This case concerns the pilus assembly protein PilZ from an unclassified *Lysobacter* and a nanobody directed against it.

Target sequence: MNLPGAGGARQAIQTLALTTIDEVYAAYMPFVKHGGLFLKTTKRYSLGDPVFLVVTLPSSTERHAVACHVCWYTPARAQESRVEGIGLQFDDTNEAATLRGQIENLLAGRESESPTATL

Starting nanobody sequence: QVQLQESGGGLEQAGDSLRLSCAASGLTSSFYLMGWFRQAPGKEREFVAYIVSIGDYTYYTNSVKGRFTISRDNAKNTVYLQMNSLKPEDTAVYYCARSDGPYGRRRPSDYDYWGQGTQVTVSS

Residues are numbered sequentially along each chain as shown. The structures described here are computed models, and each outcome is a predicted change in binding, not one measured at the bench.

## Candidate 1: I54E + D110E

I54 lies in the binder's CDR2, where its greasy side chain rests against W72 of the target. D110, in CDR3, uses its backbone to hydrogen-bond to the target's R82. The candidate puts glutamate at both positions, adding a charge at 54 and lengthening an existing acid at 110.

The pair appears strongly detrimental to predicted binding, and the baseline stays as it was. The model does not settle on a dependable arrangement, so there are no new contacts to interpret. Nor can the cost be assigned to one replacement rather than the other.

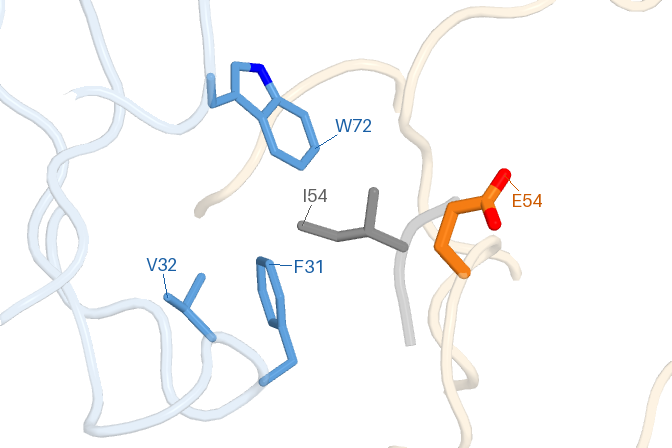
Close-up of I54E, with the old side chain in gray, the new one in orange and target residues F31, V32 and W72 in blue. Dashes in these pictures mark polar contacts in a single prediction; some don't hold up in repeat predictions, and the text doesn't count them.

## Candidate 2: Y59F + G104F + D112N

Y59, in CDR2, has no steady contact with the target. G104, in CDR3, shares a backbone-to-backbone hydrogen bond with the target's A26, and D112, also in CDR3, forms a salt bridge with the target's R82. The candidate removes a hydroxyl at 59, adds an aromatic ring at 104 and swaps an acid for its neutral amide at 112.

As a result of the three replacements, predicted affinity decreases sharply, and none is kept. No reliable bound arrangement emerges. Asparagine cannot form a salt bridge with R82, which may contribute, but the candidate does not separate that loss from the other two changes.

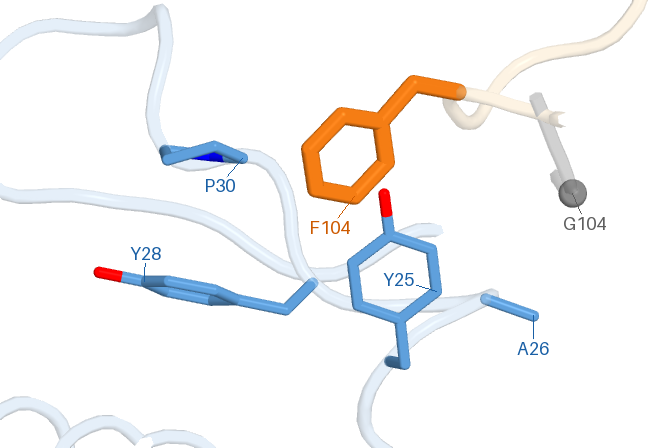
Close-up of G104F, laid onto the earlier design's pose, with target residues Y25, A26, Y28 and P30.

## Candidate 3: P102A

P102 sits in CDR3 against a hydrophobic cluster on the target: M29, F31, F38 and W72. Alanine keeps the site nonpolar but offers a smaller surface.

Relative to the running best, P102A makes the predicted interaction with the target much weaker, so proline stays. The model no longer gives a trustworthy pose. Because this is a single replacement, the loss does belong to position 102. A likely reason is that alanine is too small to cover the surface that proline covers.

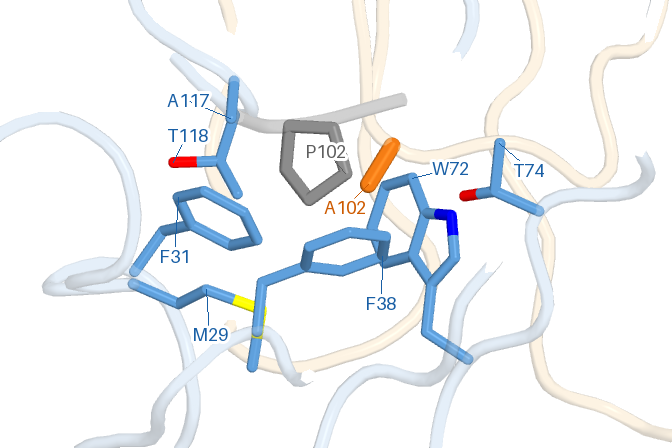
Close-up of P102A, with target residues M29, F31, F38, W72, T74, A117 and T118.

## Candidate 4: S99T + G101Y

Both positions are in CDR3. S99 hydrogen-bonds to the target's R82. G101, with no side chain, only grazes W72, T74 and R82. The candidate adds a methyl group at 99 and a large aromatic side chain at 101.

Our calculations indicate that S99T + G101Y favors complex formation with the target, and both replacements enter the baseline. Y101 now packs against the target's F38, T74, R82 and V83, and its side chain hydrogen-bonds to the backbone of V83. T99 keeps only a light touch on R82. The broad new surface of tyrosine is the likelier source of the gain, although the two changes were not tested apart.

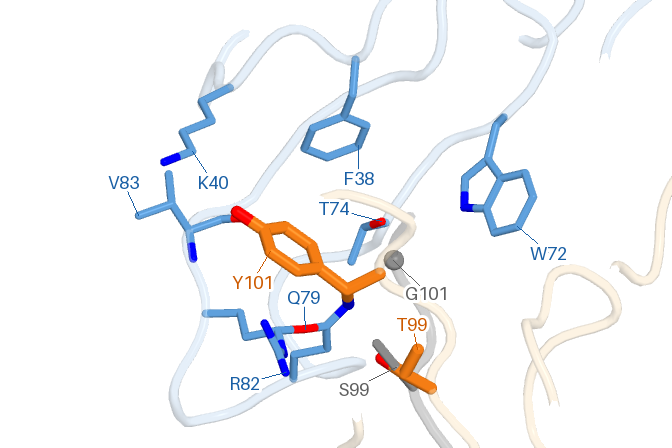
Close-up of S99T and G101Y, with target residues F38, K40, W72, T74, Q79, R82 and V83.

## Candidate 5: Y59A

In the current baseline, Y59 in CDR2 hydrogen-bonds to the target's E111. Alanine removes both the ring and the hydroxyl.

The Y59A variant is predicted to bind the target better, and alanine is carried forward. A59 itself makes only slight contact with the target's L119. Elsewhere, the binder's D100 packs against R77, while R106 packs against T118 and its side chain bonds to that residue's backbone. R105 loses its packing on the target's F31, and D112 its packing on Q79. The contacts at position 59 do not explain the gain; relief from a bulky side chain is one possibility.

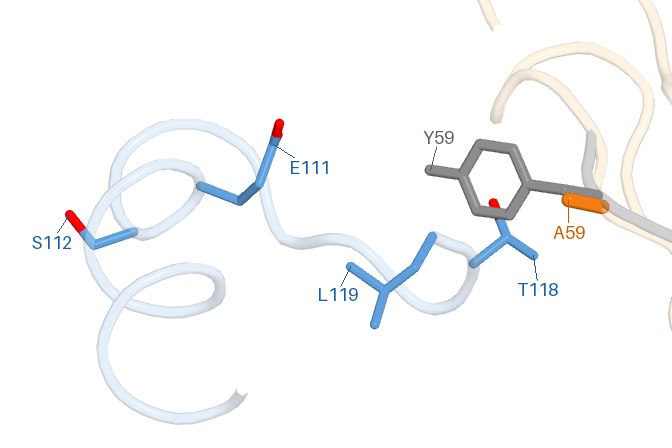
Close-up of Y59A, with target residues E111, S112, T118 and L119.

## Candidate 6: G104F

This candidate tests phenylalanine at 104 alone. In the baseline, G104 still pairs backbone to backbone with the target's A26.

G104F appears detrimental to predicted binding, and glycine is retained. The new ring packs against the target's Y25 and A26, but the backbone bond to A26 disappears. Y101 also loses its contacts with V83, and D100 its packing on R77. The probable reason is bulk: a large side chain now occupies a place where glycine had none, and the packing it adds does not make up for what is lost.

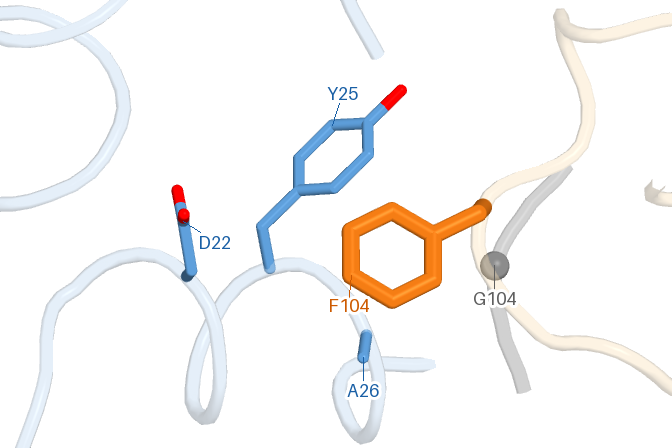
Close-up of G104F, with target residues D22, Y25 and A26.

## Candidate 7: T58I + P102I + R107G

T58 in CDR2 and R107 in CDR3 have no steady contact with the target in this baseline. P102 packs against M29, F38 and W72. The candidate makes 58 greasier, replaces the proline ring with a branched chain and strips 107 of its side chain.

As a result of these replacements, predicted affinity falls steeply, and the baseline is unchanged. I102 still packs against F31, F38 and W72 but loses M29. I58 scarcely meets S114 and T116, and G107 makes no steady contact. The whole pose shifts, and R106 gives up its contacts with T118. Isoleucine preserves hydrophobicity but not proline's rigid shape, which may matter; the combination leaves the cause open.

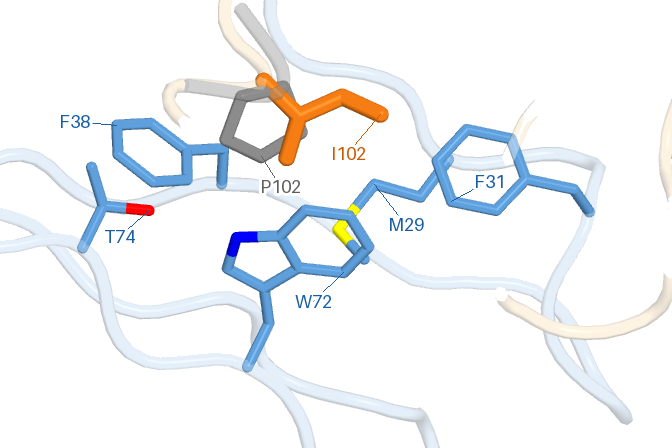
Close-up of P102I, with target residues M29, F31, F38, W72 and T74.

## Candidate 8: L33F + Y101V

L33, in CDR1, lightly touches the target's F31 and W72. Y101 packs against F38, T74, R82 and V83 and bonds through its side chain to the backbone of V83. The candidate enlarges the first side chain and shortens the second.

Relative to the running best, L33F + Y101V makes the predicted interaction with the target far weaker, and neither is adopted. F33 does pack against F31 and W72, but V101 retains only T74. D100 also loses its salt bridge with R77. Valine has neither tyrosine's ring nor its hydroxyl, a plausible part of the loss, though L33F is not cleared of blame.

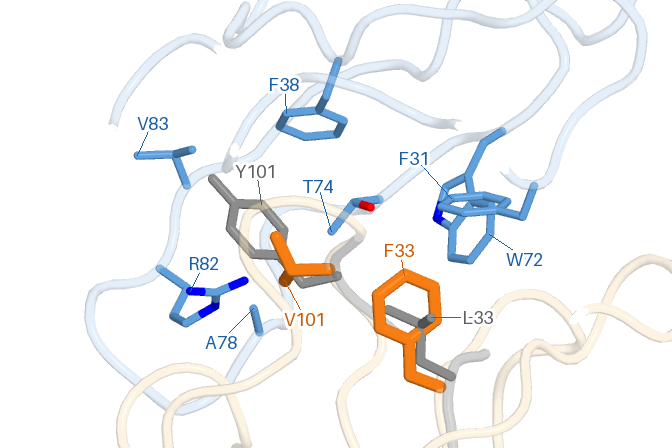
Close-up of L33F and Y101V, with target residues F31, F38, W72, T74, A78, R82 and V83.

## Candidate 9: R105N

R105 reaches from CDR3 across several target loops. Its side chain hydrogen-bonds to the backbones of Y25, Y28 and L119 and packs against Y25 and P30. Asparagine is shorter and uncharged.

Our calculations indicate that R105N disfavors complex formation with the target, so arginine stays. N105 keeps one link, a bond from its own backbone to Y25. Neighboring R106, R107 and D110 gain contacts with Y25, while Y101 loses V83. Asparagine is probably too short to maintain arginine's spread of contacts, and the new ones nearby do not compensate.

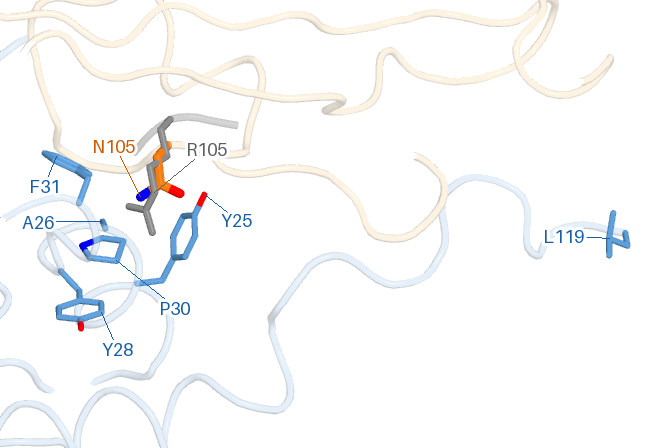
Close-up of R105N, with target residues Y25, A26, Y28, P30, F31 and L119.

## Candidate 10: F31N + I54E + R105E

The binder's F31, in CDR1, packs against the target's L47 and W72. I54 packs against the target's F31 and W72, and R105 holds the loop contacts just described. The candidate replaces two hydrophobic side chains with polar or charged ones and reverses the charge at 105.

The triple variant is predicted to bind the target better, and all three replacements join the baseline. N31 hydrogen-bonds through its side chain to the backbone of C71 while still packing on W72. E54 has no steady contact. E105 bonds through its backbone to Y25 and packs on P30. The binder's L33 and Y50 now pack against the target's F31. The polar N31 may help through its new hydrogen bond, but the gain belongs to the set. It also shows that arginine's contacts at 105 are not indispensable.

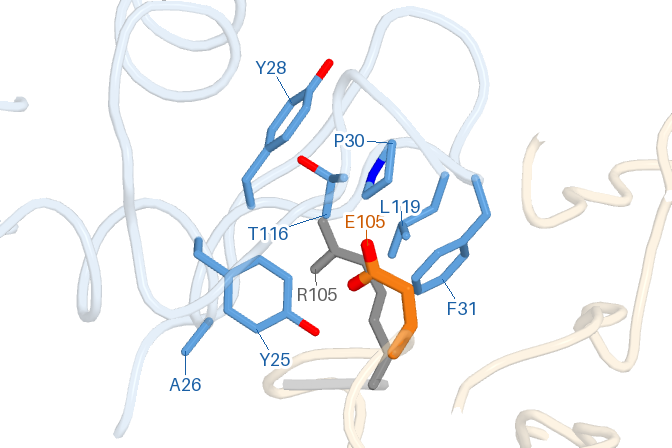
Close-up of R105E, with target residues Y25, A26, Y28, P30, F31, T116 and L119.

## Candidate 11: D100S + P102I + G104P

All three positions are in CDR3. D100 bonds through its backbone to W72, P102 packs against M29, F38 and W72, and G104 pairs with the backbone of A26. The candidate removes a charge at 100, introduces isoleucine at 102 and places a rigid proline at 104.

The combination appears severely detrimental to predicted binding, and the baseline holds. No dependable pose remains. Proline's restricted backbone may suit position 104 poorly, but three simultaneous changes prevent a firm assignment.

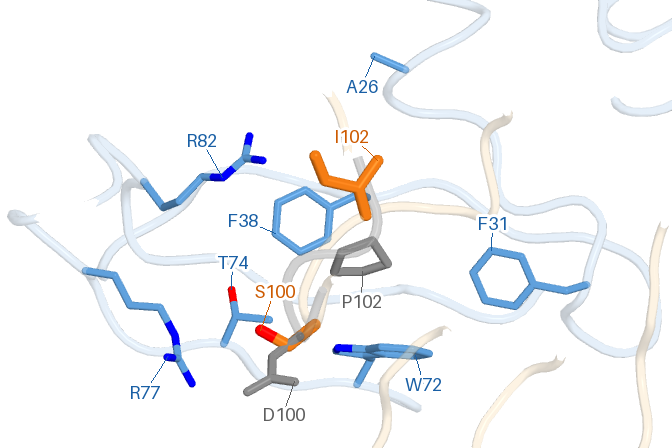
Close-up of D100S and P102I, laid onto the earlier design's pose, with target residues A26, F31, F38, W72, T74, R77 and R82.

## Candidate 12: D112Y

D112 forms a salt bridge with the target's R82 and packs against E80. Tyrosine replaces a small acid with a large, neutral aromatic.

As a result of D112Y, predicted affinity drops greatly, and aspartate remains. Y112 still packs against R82, but the pose shifts. Y101 loses its hydrogen bond to V83, and E105 loses its contacts with Y25 and P30. The likely reason is the missing negative charge, since packing alone does not replace the salt bridge.

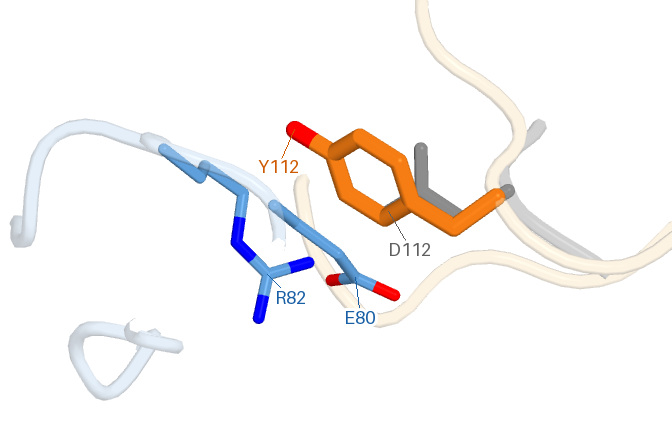
Close-up of D112Y, with target residues E80 and R82.

## Candidate 13: L33M + P102M

L33 packs against the target's F31 and W72, and P102 against M29, F38 and W72. Methionine is hydrophobic at both positions, but it is long and flexible.

Relative to the running best, L33M + P102M makes the predicted interaction with the target much weaker, and both original residues stay. The model offers no trustworthy arrangement. Hydrophobic character alone is evidently not enough here, though which position suffers more is unresolved.

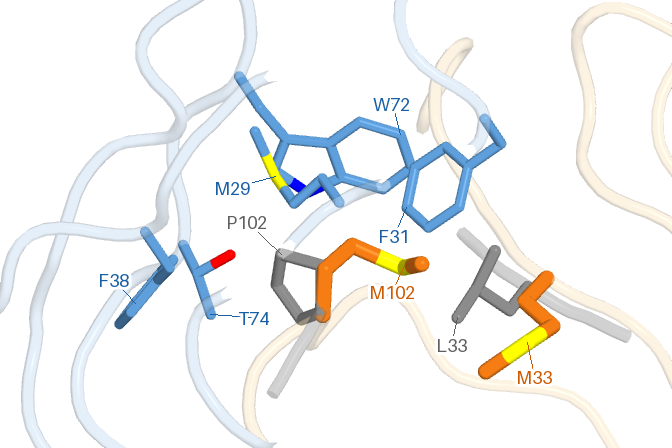
Close-up of L33M and P102M, with target residues M29, F31, F38, W72 and T74.

## Candidate 14: Y103Q

Y103, in CDR3, packs against A26, A27, F38 and K40 of the target. Glutamine exchanges the aromatic ring for a flexible polar chain.

Our calculations indicate that Y103Q is roughly neutral toward complex formation with the target; the baseline keeps tyrosine. Q103 packs only on F38, and G104 loses its bond to A26. In return, T99 hydrogen-bonds to R82, and Y101 exchanges its contacts with F38 and the V83 backbone for new ones at P75. These gains may offset the losses.

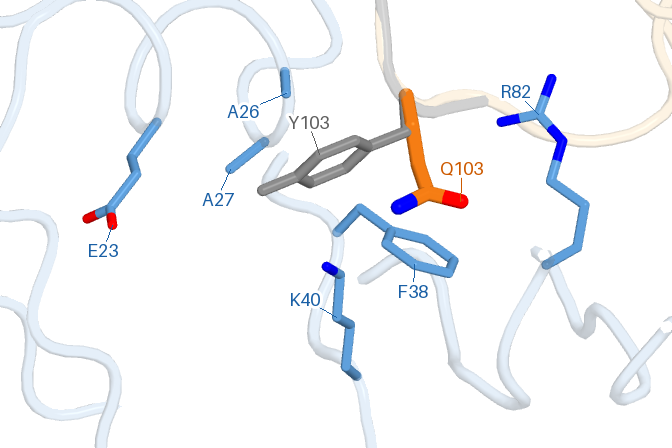
Close-up of Y103Q, with target residues E23, A26, A27, F38, K40 and R82.

## Candidate 15: Y57I + R107W + Y113H

Y57, in CDR2, packs against the target's P30 and F31. In CDR3, R107 now forms a salt bridge with D22 and packs on Y25, while Y113 hydrogen-bonds to R77 and E80. The candidate removes an aromatic ring, a positive charge and a phenol, respectively.

The triple variant is predicted to bind the target far worse, and none of its replacements is kept. No reliable pose is found. Tryptophan cannot form the salt bridge to D22, a possible contributor among three.

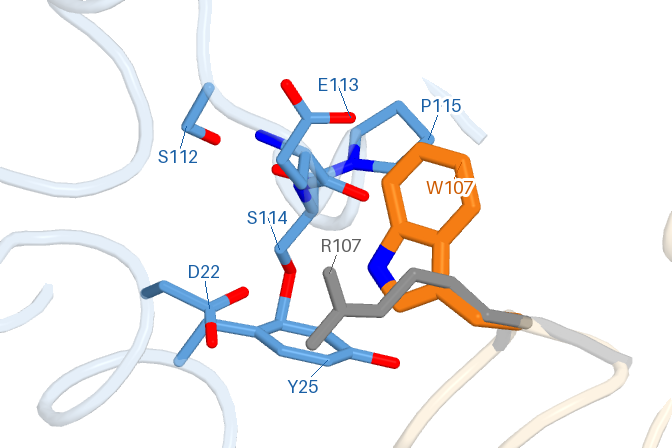
Close-up of R107W, laid onto the earlier design's pose, with target residues D22, Y25, S112, E113, S114 and P115.

## Candidate 16: Y50T + Y57D + D110G

The CDR2 residues Y50 and Y57 both pack against the target's F31, and Y57 also meets P30. D110 hydrogen-bonds to Y25 through its side chain and to R82 through its backbone. The candidate shrinks 50, makes 57 acidic and removes the side chain at 110.

The combination appears highly detrimental to predicted binding, and the baseline stands. T50 and G110 are left with only marginal contacts, to F31 and R82 respectively. D57 packs against F31 and V32, and the pose shifts. Losing two aromatic rings beside F31 probably hurts, but D110G may share the cost.

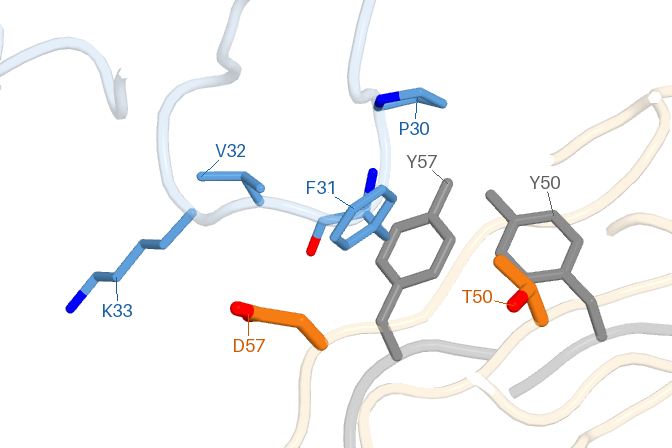
Close-up of Y50T and Y57D, with target residues P30, F31, V32 and K33.

## Candidate 17: N31Y + R106Y

N31 bonds through its side chain to the backbone of C71 and packs on W72. R106 bonds through its backbone to Y25 and packs on L119. Tyrosine adds a ring at both positions and removes a charge at 106.

As a result of N31Y + R106Y, predicted affinity decreases markedly, and the baseline is retained. The model yields no dependable pose, so neither the reason nor the responsible position can be identified.

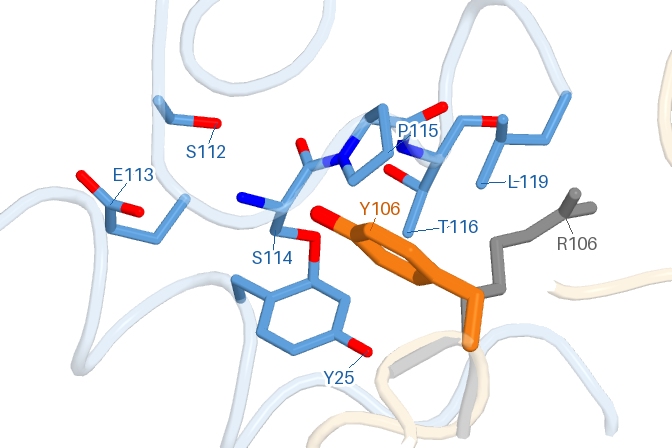
Close-up of R106Y, laid onto the earlier design's pose, with target residues Y25, S112, E113, S114, P115, T116 and L119.

## The best design

The best design is the baseline formed at candidate 10. It carries F31N, I54E, Y59A, S99T, G101Y and R105E, and is predicted to bind far better than the starting nanobody.

Final nanobody sequence: QVQLQESGGGLEQAGDSLRLSCAASGLTSSNYLMGWFRQAPGKEREFVAYIVSEGDYTAYTNSVKGRFTISRDNAKNTVYLQMNSLKPEDTAVYYCARTDYPYGERRPSDYDYWGQGTQVTVSS

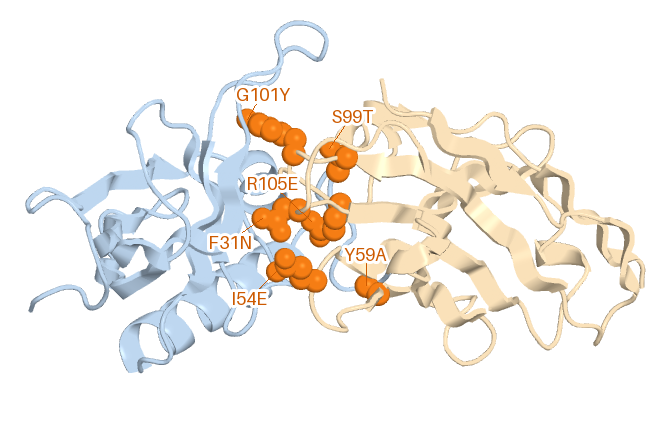
The whole final complex, with the target in pale blue, the binder in pale orange and the side chains that differ from the start as orange spheres.

## What this target wants from a binder

The predictions favor a CDR3 that combines close hydrophobic packing with well-placed charge. Proline at 102 is the clearest requirement: alanine alone fails badly, and isoleucine and methionine fail in combinations. It sits against M29, F38 and W72 of the target, where being hydrophobic is not sufficient.

Position 112 favors aspartate, facing R82. Tyrosine alone is strongly disfavored there, and asparagine appears only in a failed triple. Position 104 favors glycine; phenylalanine alone weakens the prediction, and proline fails in company.

Tyrosine at 101 is favored for its reach over F38, T74, R82 and V83, though it arrived with S99T and valine was tried only alongside L33F. Tyrosine at 103 makes many contacts, yet glutamine does about as well.

Around the target's F31 and W72, the final model uses N31, L33, Y50, V52 and Y57. Keeping these is prudent, but the evidence for most comes from combined changes or from contacts alone. The same caution covers R106, R107, D110 and Y113.

Position 59 favors a small alanine over tyrosine. Glutamate at 54 and 105 is acceptable within the winning set, although I54E also appears in a failed pair; asparagine at 105 is disfavored against arginine. The main things to avoid are resizing P102, adding bulk at G104 and removing the acid at D112.